The starting design is a 92-residue, three-helix minibinder lying across two stretches of a TraB family protein from Euryarchaeota. Structures here are computed, not measured, so every effect on binding is a prediction.

Target: MKEFLKVGDTNYIILGTAHVYEKSVIEVREAIREEKPDIVALELDPARLDALLHNDDRKPTLREMKDFGFKNALLLLFMSYLQKKISSDTGIMAGREMIEAAVEARSLGIPVALIDRDLRVTIQKLLEKVGFKEKVMILKDAILPDKEYSIDYVYENPVELVHEIKERYPFIFEVLVDERDRFMAENLKRIQKKKVLAIVGAGHVSGIKRYLGETDV

Starting design: SSLFEEFAEELEELLEQIFEEIDDDDDDLSDEEKELLKAYARQQVDEILSIFYDFYEGRLTYSELLDALDEFDERRKNGEEQYREFVDEVRQ

Binder helix 1 runs past target Phe70, Phe132 and Leu139. Helix 2 reaches from target Pro145 to Pro60, and helix 3 faces target Leu76, Leu77 and Ser80. Mutations always refer to the binder, and each variant is compared with the working design, initially this one.

Problem: What does Glu13Gln + Arg76Tyr do?

Solution: It ranks far lower, with no reliable pose. Binder Glu13 only grazes target Phe132, but Arg76 hydrogen-bonds to the backbone of target Ala142, Ile143 and Leu144. Tyrosine probably cannot replace this charged donor, although neither mutation is tested alone.

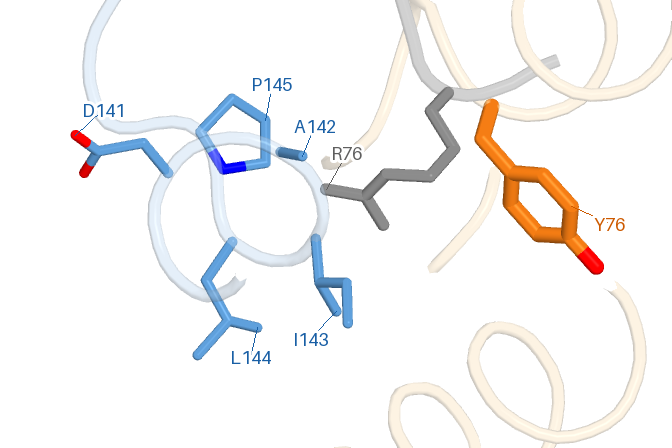
Arg76Tyr near target residues 141–145, with the old side chain gray, the new one orange and the target blue. Throughout, dashed lines are the polar contacts of just the one model drawn; the text follows the consensus of the predictions, so the two can differ.

Problem: How does Ala41Asn + Arg76Glu fare?

Solution: The pair is predicted to be severely damaging, leaving placement uncertain. Glutamate cannot donate Arg76's hydrogen bonds to the target backbone. Asparagine also adds polarity where binder Ala41 brushes the hydrophobic target Ile143 and Leu144.

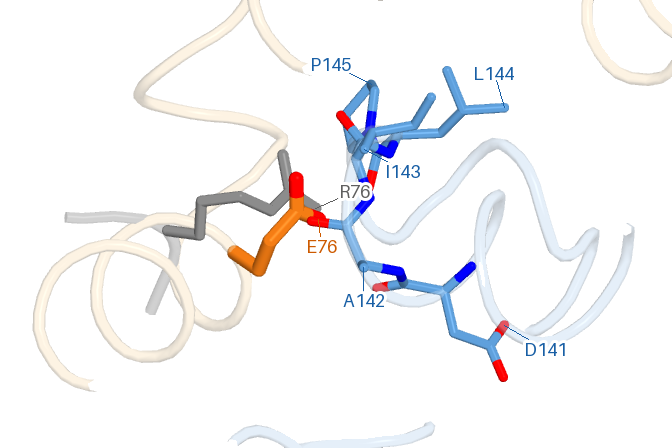
Arg76Glu overlaid on the earlier pose, near target residues 141–145.

Problem: What follows from Leu14Gln + Ile48Phe + Tyr56Trp + Leu65Ile?

Solution: The variant badly underperforms in silico, without a dependable pose. Binder Leu14 sits against target Phe132, Lys135, Val136 and Leu139, a mostly greasy patch that may disfavor glutamine. Larger rings at binder 48 and 56 could also crowd target Leu77 and Met65.

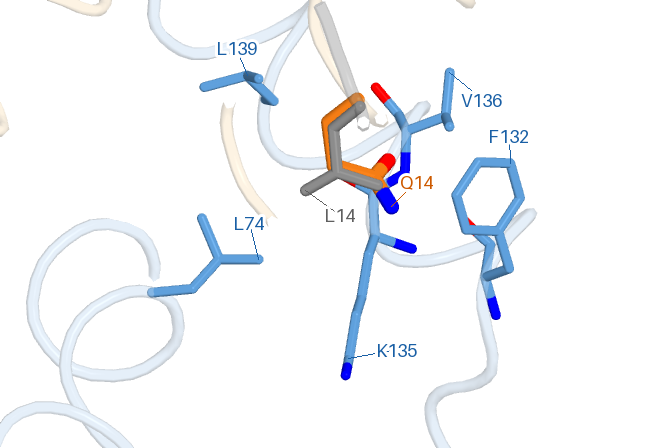
Leu14Gln overlaid on the earlier pose, near target Phe132, Val136 and Leu139.

Problem: And Leu3His + Tyr40Val + Gln44Trp + Ile48Thr?

Solution: This ranks much lower, and no trustworthy pose emerges. The original residues touch target Phe70, Pro145, Ile143 and Leu77, respectively. Valine and threonine offer less hydrophobic surface, histidine adds polarity and tryptophan needs room, so several causes are plausible.

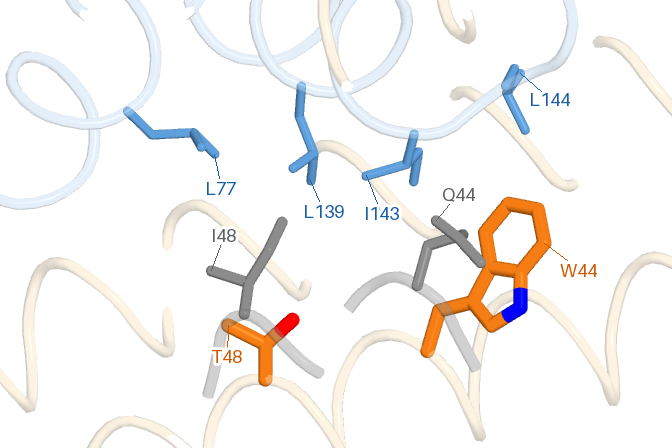
Ile48Thr and Gln44Trp overlaid on the earlier pose, near target Leu77 and Ile143.

Problem: What happens with Asp73Tyr + Arg76Lys in helix 3?

Solution: The pair outperforms the start in silico and becomes the working design. Binder Tyr73 gives up aspartate's hydrogen bonds to target Ser80 and Tyr81, but rests against both, reaches Lys84 and bonds to the Leu77 backbone. Binder Lys76 bonds to the backbone of target Asp141 and Leu144. Unlike tyrosine or glutamate, it keeps the positive charge that this site seems to favor.

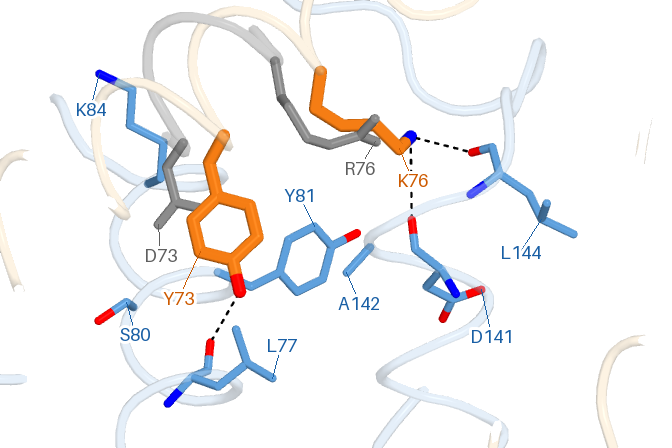
Arg76Lys and Asp73Tyr near target Leu77, Tyr81, Asp141 and Leu144.

Problem: How does Tyr62Phe + Phe86Leu compare?

Solution: It ranks higher, and both mutations are carried forward. Without the hydroxyl, binder residue 62 keeps target Phe68 and adds Pro60, plausibly a better hydrophobic fit. Binder residue 86 has no consistent target contact before or after, so any contribution from it is unexplained.

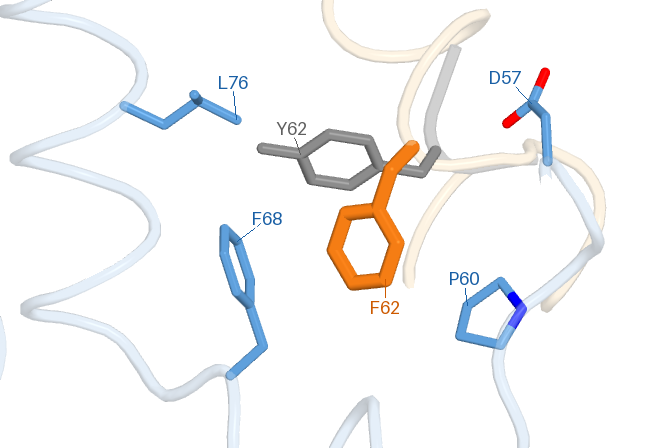
Tyr62Phe near target Pro60 and Phe68.

Problem: What comes of Leu3Pro + Leu11Phe + Ala41Arg + Phe62Met?

Solution: The combination is predicted to be damaging. Binder Pro3 loses target Met65 and Lys66, and Met62 loses Pro60 and Phe68. Binder Phe11 retains leucine's partners, target Phe70 and Leu139, while Arg41 gains a backbone hydrogen bond to target Ile143. The lost packing may outweigh that gain.

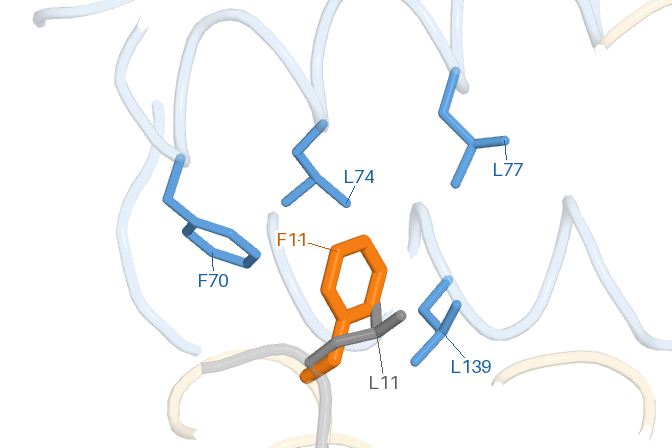
Leu11Phe near target Phe70 and Leu139.

Problem: What about Leu3Lys + Phe55Tyr?

Solution: This variant underperforms in silico. Binder Lys3 trades target Met65 and Lys66 for Phe70, and Tyr55 no longer holds phenylalanine's partners, target Pro60, Met65 and Phe68. As at binder 62, a hydroxyl may suit this nonpolar patch poorly.

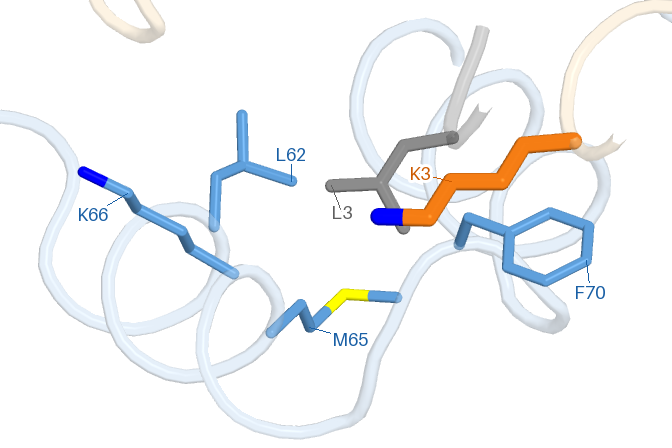
Leu3Lys near target Met65, Lys66 and Phe70.

Problem: Where does Ile18Val + Ala41Glu rank?

Solution: It ranks far lower, with its position unresolved. Valine shortens a binder side chain that touches target Leu139 and Lys140, while glutamate brings charge beside target Ile143 and Leu144. Either could disturb the packing.

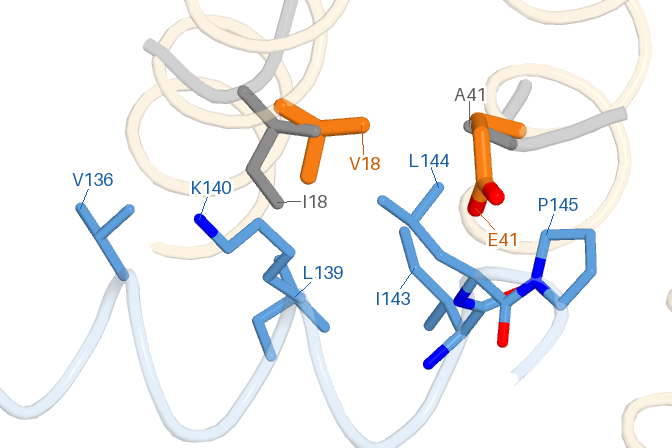
Ile18Val and Ala41Glu overlaid on the earlier pose, near target Leu139, Lys140 and Ile143.

Problem: What is the effect of Ile18Lys + Phe72Met + Lys77Glu + Arg84Tyr?

Solution: The prediction is heavy damage and no credible pose. Binder Lys18 would place a positive charge near target Leu139 and Lys140, and Met72 removes a ring from target Leu77. Binder 77 and 84 have little target contact, making them less obvious suspects.

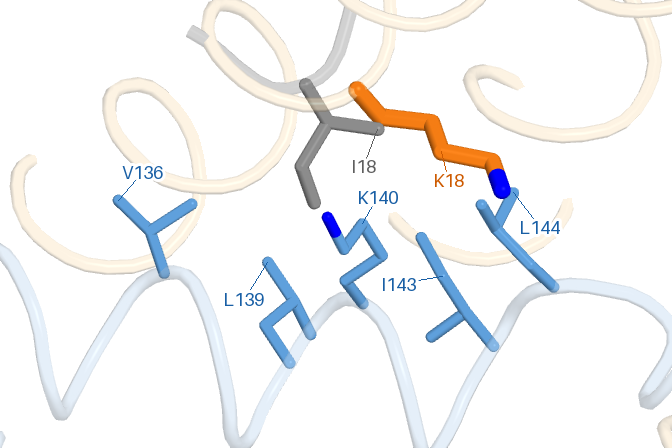
Ile18Lys overlaid on the earlier pose, near target Leu139 and Lys140.

Problem: How does Tyr40Leu + Thr61Tyr turn out?

Solution: It is predicted to be tolerated, ranking about level, and the working design stays. Binder Leu40 keeps target Pro145 but loses Leu144. Binder Tyr61 still lies along target residues 57–59, without threonine's hydrogen bond to Asp57. A new salt bridge from binder Asp25 to target Lys147 may help compensate.

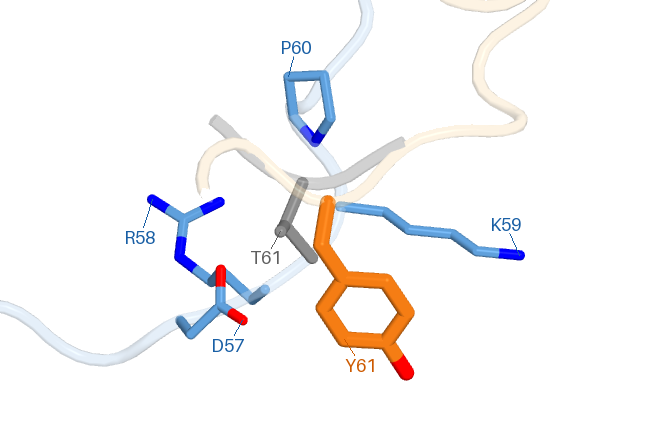
Thr61Tyr near target Asp57, Arg58 and Lys59.

Problem: What does Glu10Asp + Ile18Phe + Asp70Phe + Tyr73Gly bring?

Solution: It ranks much lower and adopts a different pose. Glycine removes the binder ring that covered target Leu77, Ser80, Tyr81 and Lys84, and the salt bridges from binder 10 and 70 to target Lys135 and Lys84 disappear. Binder Phe18 moves to target Phe70, while binder Phe70 lands by target Val136. Losing those anchors may allow the rearrangement.

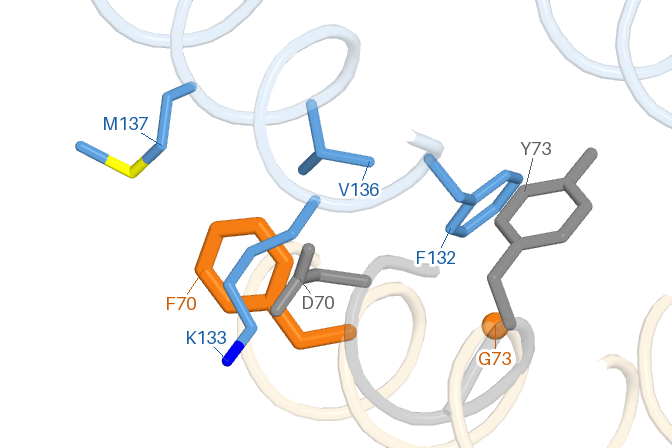
Tyr73Gly and Asp70Phe, with the old binder overlaid on the new pose, near target Phe132, Val136 and Met137.

Problem: What if two acidic side chains are shortened, with Glu10Asp + Glu80Asp?

Solution: The variant greatly underperforms in silico, and its pose shifts. Binder Asp10 loses both target Phe70 and the salt bridge to Lys135, presumably for lack of reach. Binder Asp80 keeps target Pro145 and bonds to the Asp146 backbone, but lies near that residue's negative charge.

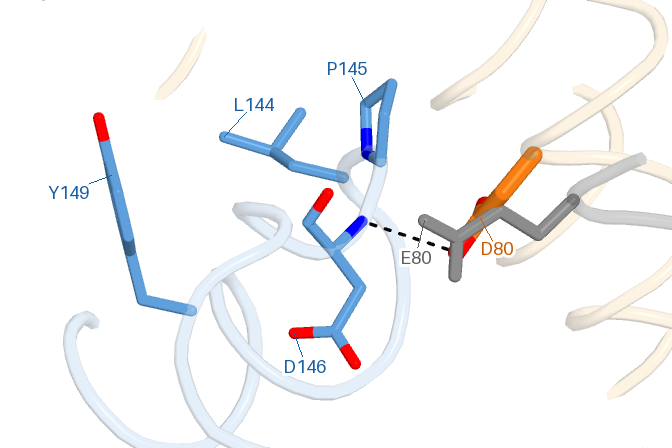
Glu80Asp near target Pro145 and Asp146.

Problem: How does Tyr40Phe + Leu66Asn + Asp70Leu + Arg84Asp fare?

Solution: The set is predicted to be advantageous and joins the working design. Binder Phe40 adds target Ile143 to Leu144 and Pro145. Binder Asn66 exchanges packing on target Leu76 for a hydrogen bond to Ser80. Binder Leu70 replaces a salt bridge to target Lys84 with packing along Ser80, Gln83 and Lys84, while Asp84 stays peripheral. Broader packing may explain the gain, but no single mutation can be credited.

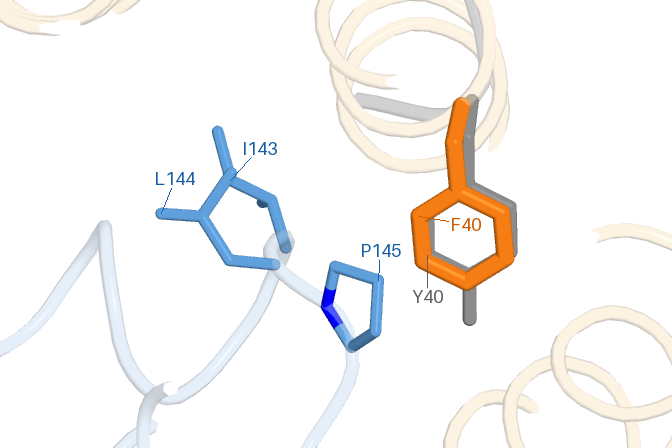
Tyr40Phe near target Ile143, Leu144 and Pro145.

Problem: What results from Gln17Trp + Gly58Ile?

Solution: It ranks far lower, with no convincing pose. Tryptophan may be too large where binder Gln17 meets target Phe132 and Val136. Isoleucine could also strain the binder loop at Gly58, beside target Lys59 and Met65.

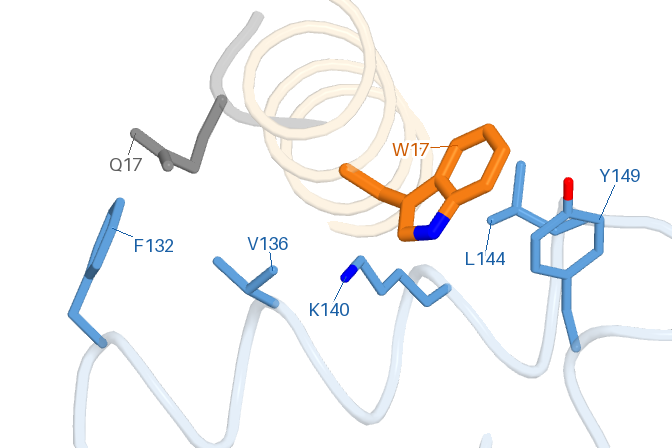
Gln17Trp overlaid on the earlier pose, near target Phe132 and Val136.

The best design carries Tyr40Phe + Tyr62Phe + Leu66Asn + Asp70Leu + Asp73Tyr + Arg76Lys + Arg84Asp + Phe86Leu. It ranks far higher than the start, with a confidently modelled interface.

Final design: SSLFEEFAEELEELLEQIFEEIDDDDDDLSDEEKELLKAFARQQVDEILSIFYDFYEGRLTFSELNDALLEFYERKKNGEEQYDELVDEVRQ

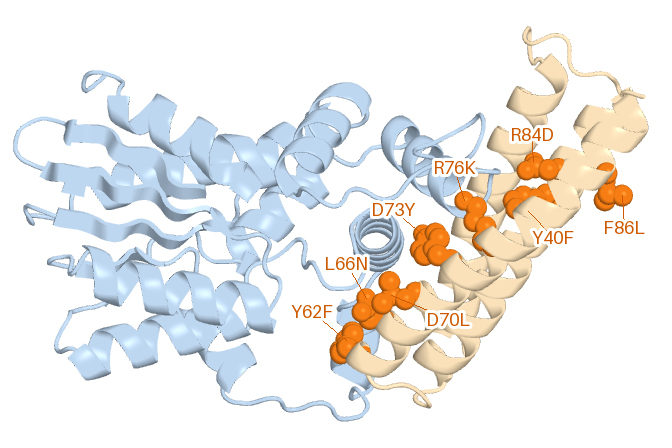
The final complex, with the target pale blue, the binder pale orange and side chains that differ from the start as orange spheres.

For this target, the predictions favor broad hydrophobic coverage with well-placed polar anchors. Binder Leu11, Leu14 and Ile18 cover target Leu139 and its surroundings, Ile48 meets target Leu77, and phenylalanines at binder 55 and 62 suit target Pro60 and Phe68. Binder Phe40 and a small Ala41 fit against target Ile143. Along target residues 77–84, the favored binder combination is Asn66, Leu70 and Tyr73. Binder 76 appears to need a positive hydrogen-bond donor for the backbone of target residues 141–144, and binder 10 a glutamate long enough to reach target Lys135.

The predictions argue against polar or charged replacements in the hydrophobic patches, shortening binder Glu10 or Glu80, and tryptophan at binder 17 or 44. Because every variant combines mutations, these preferences remain inferences.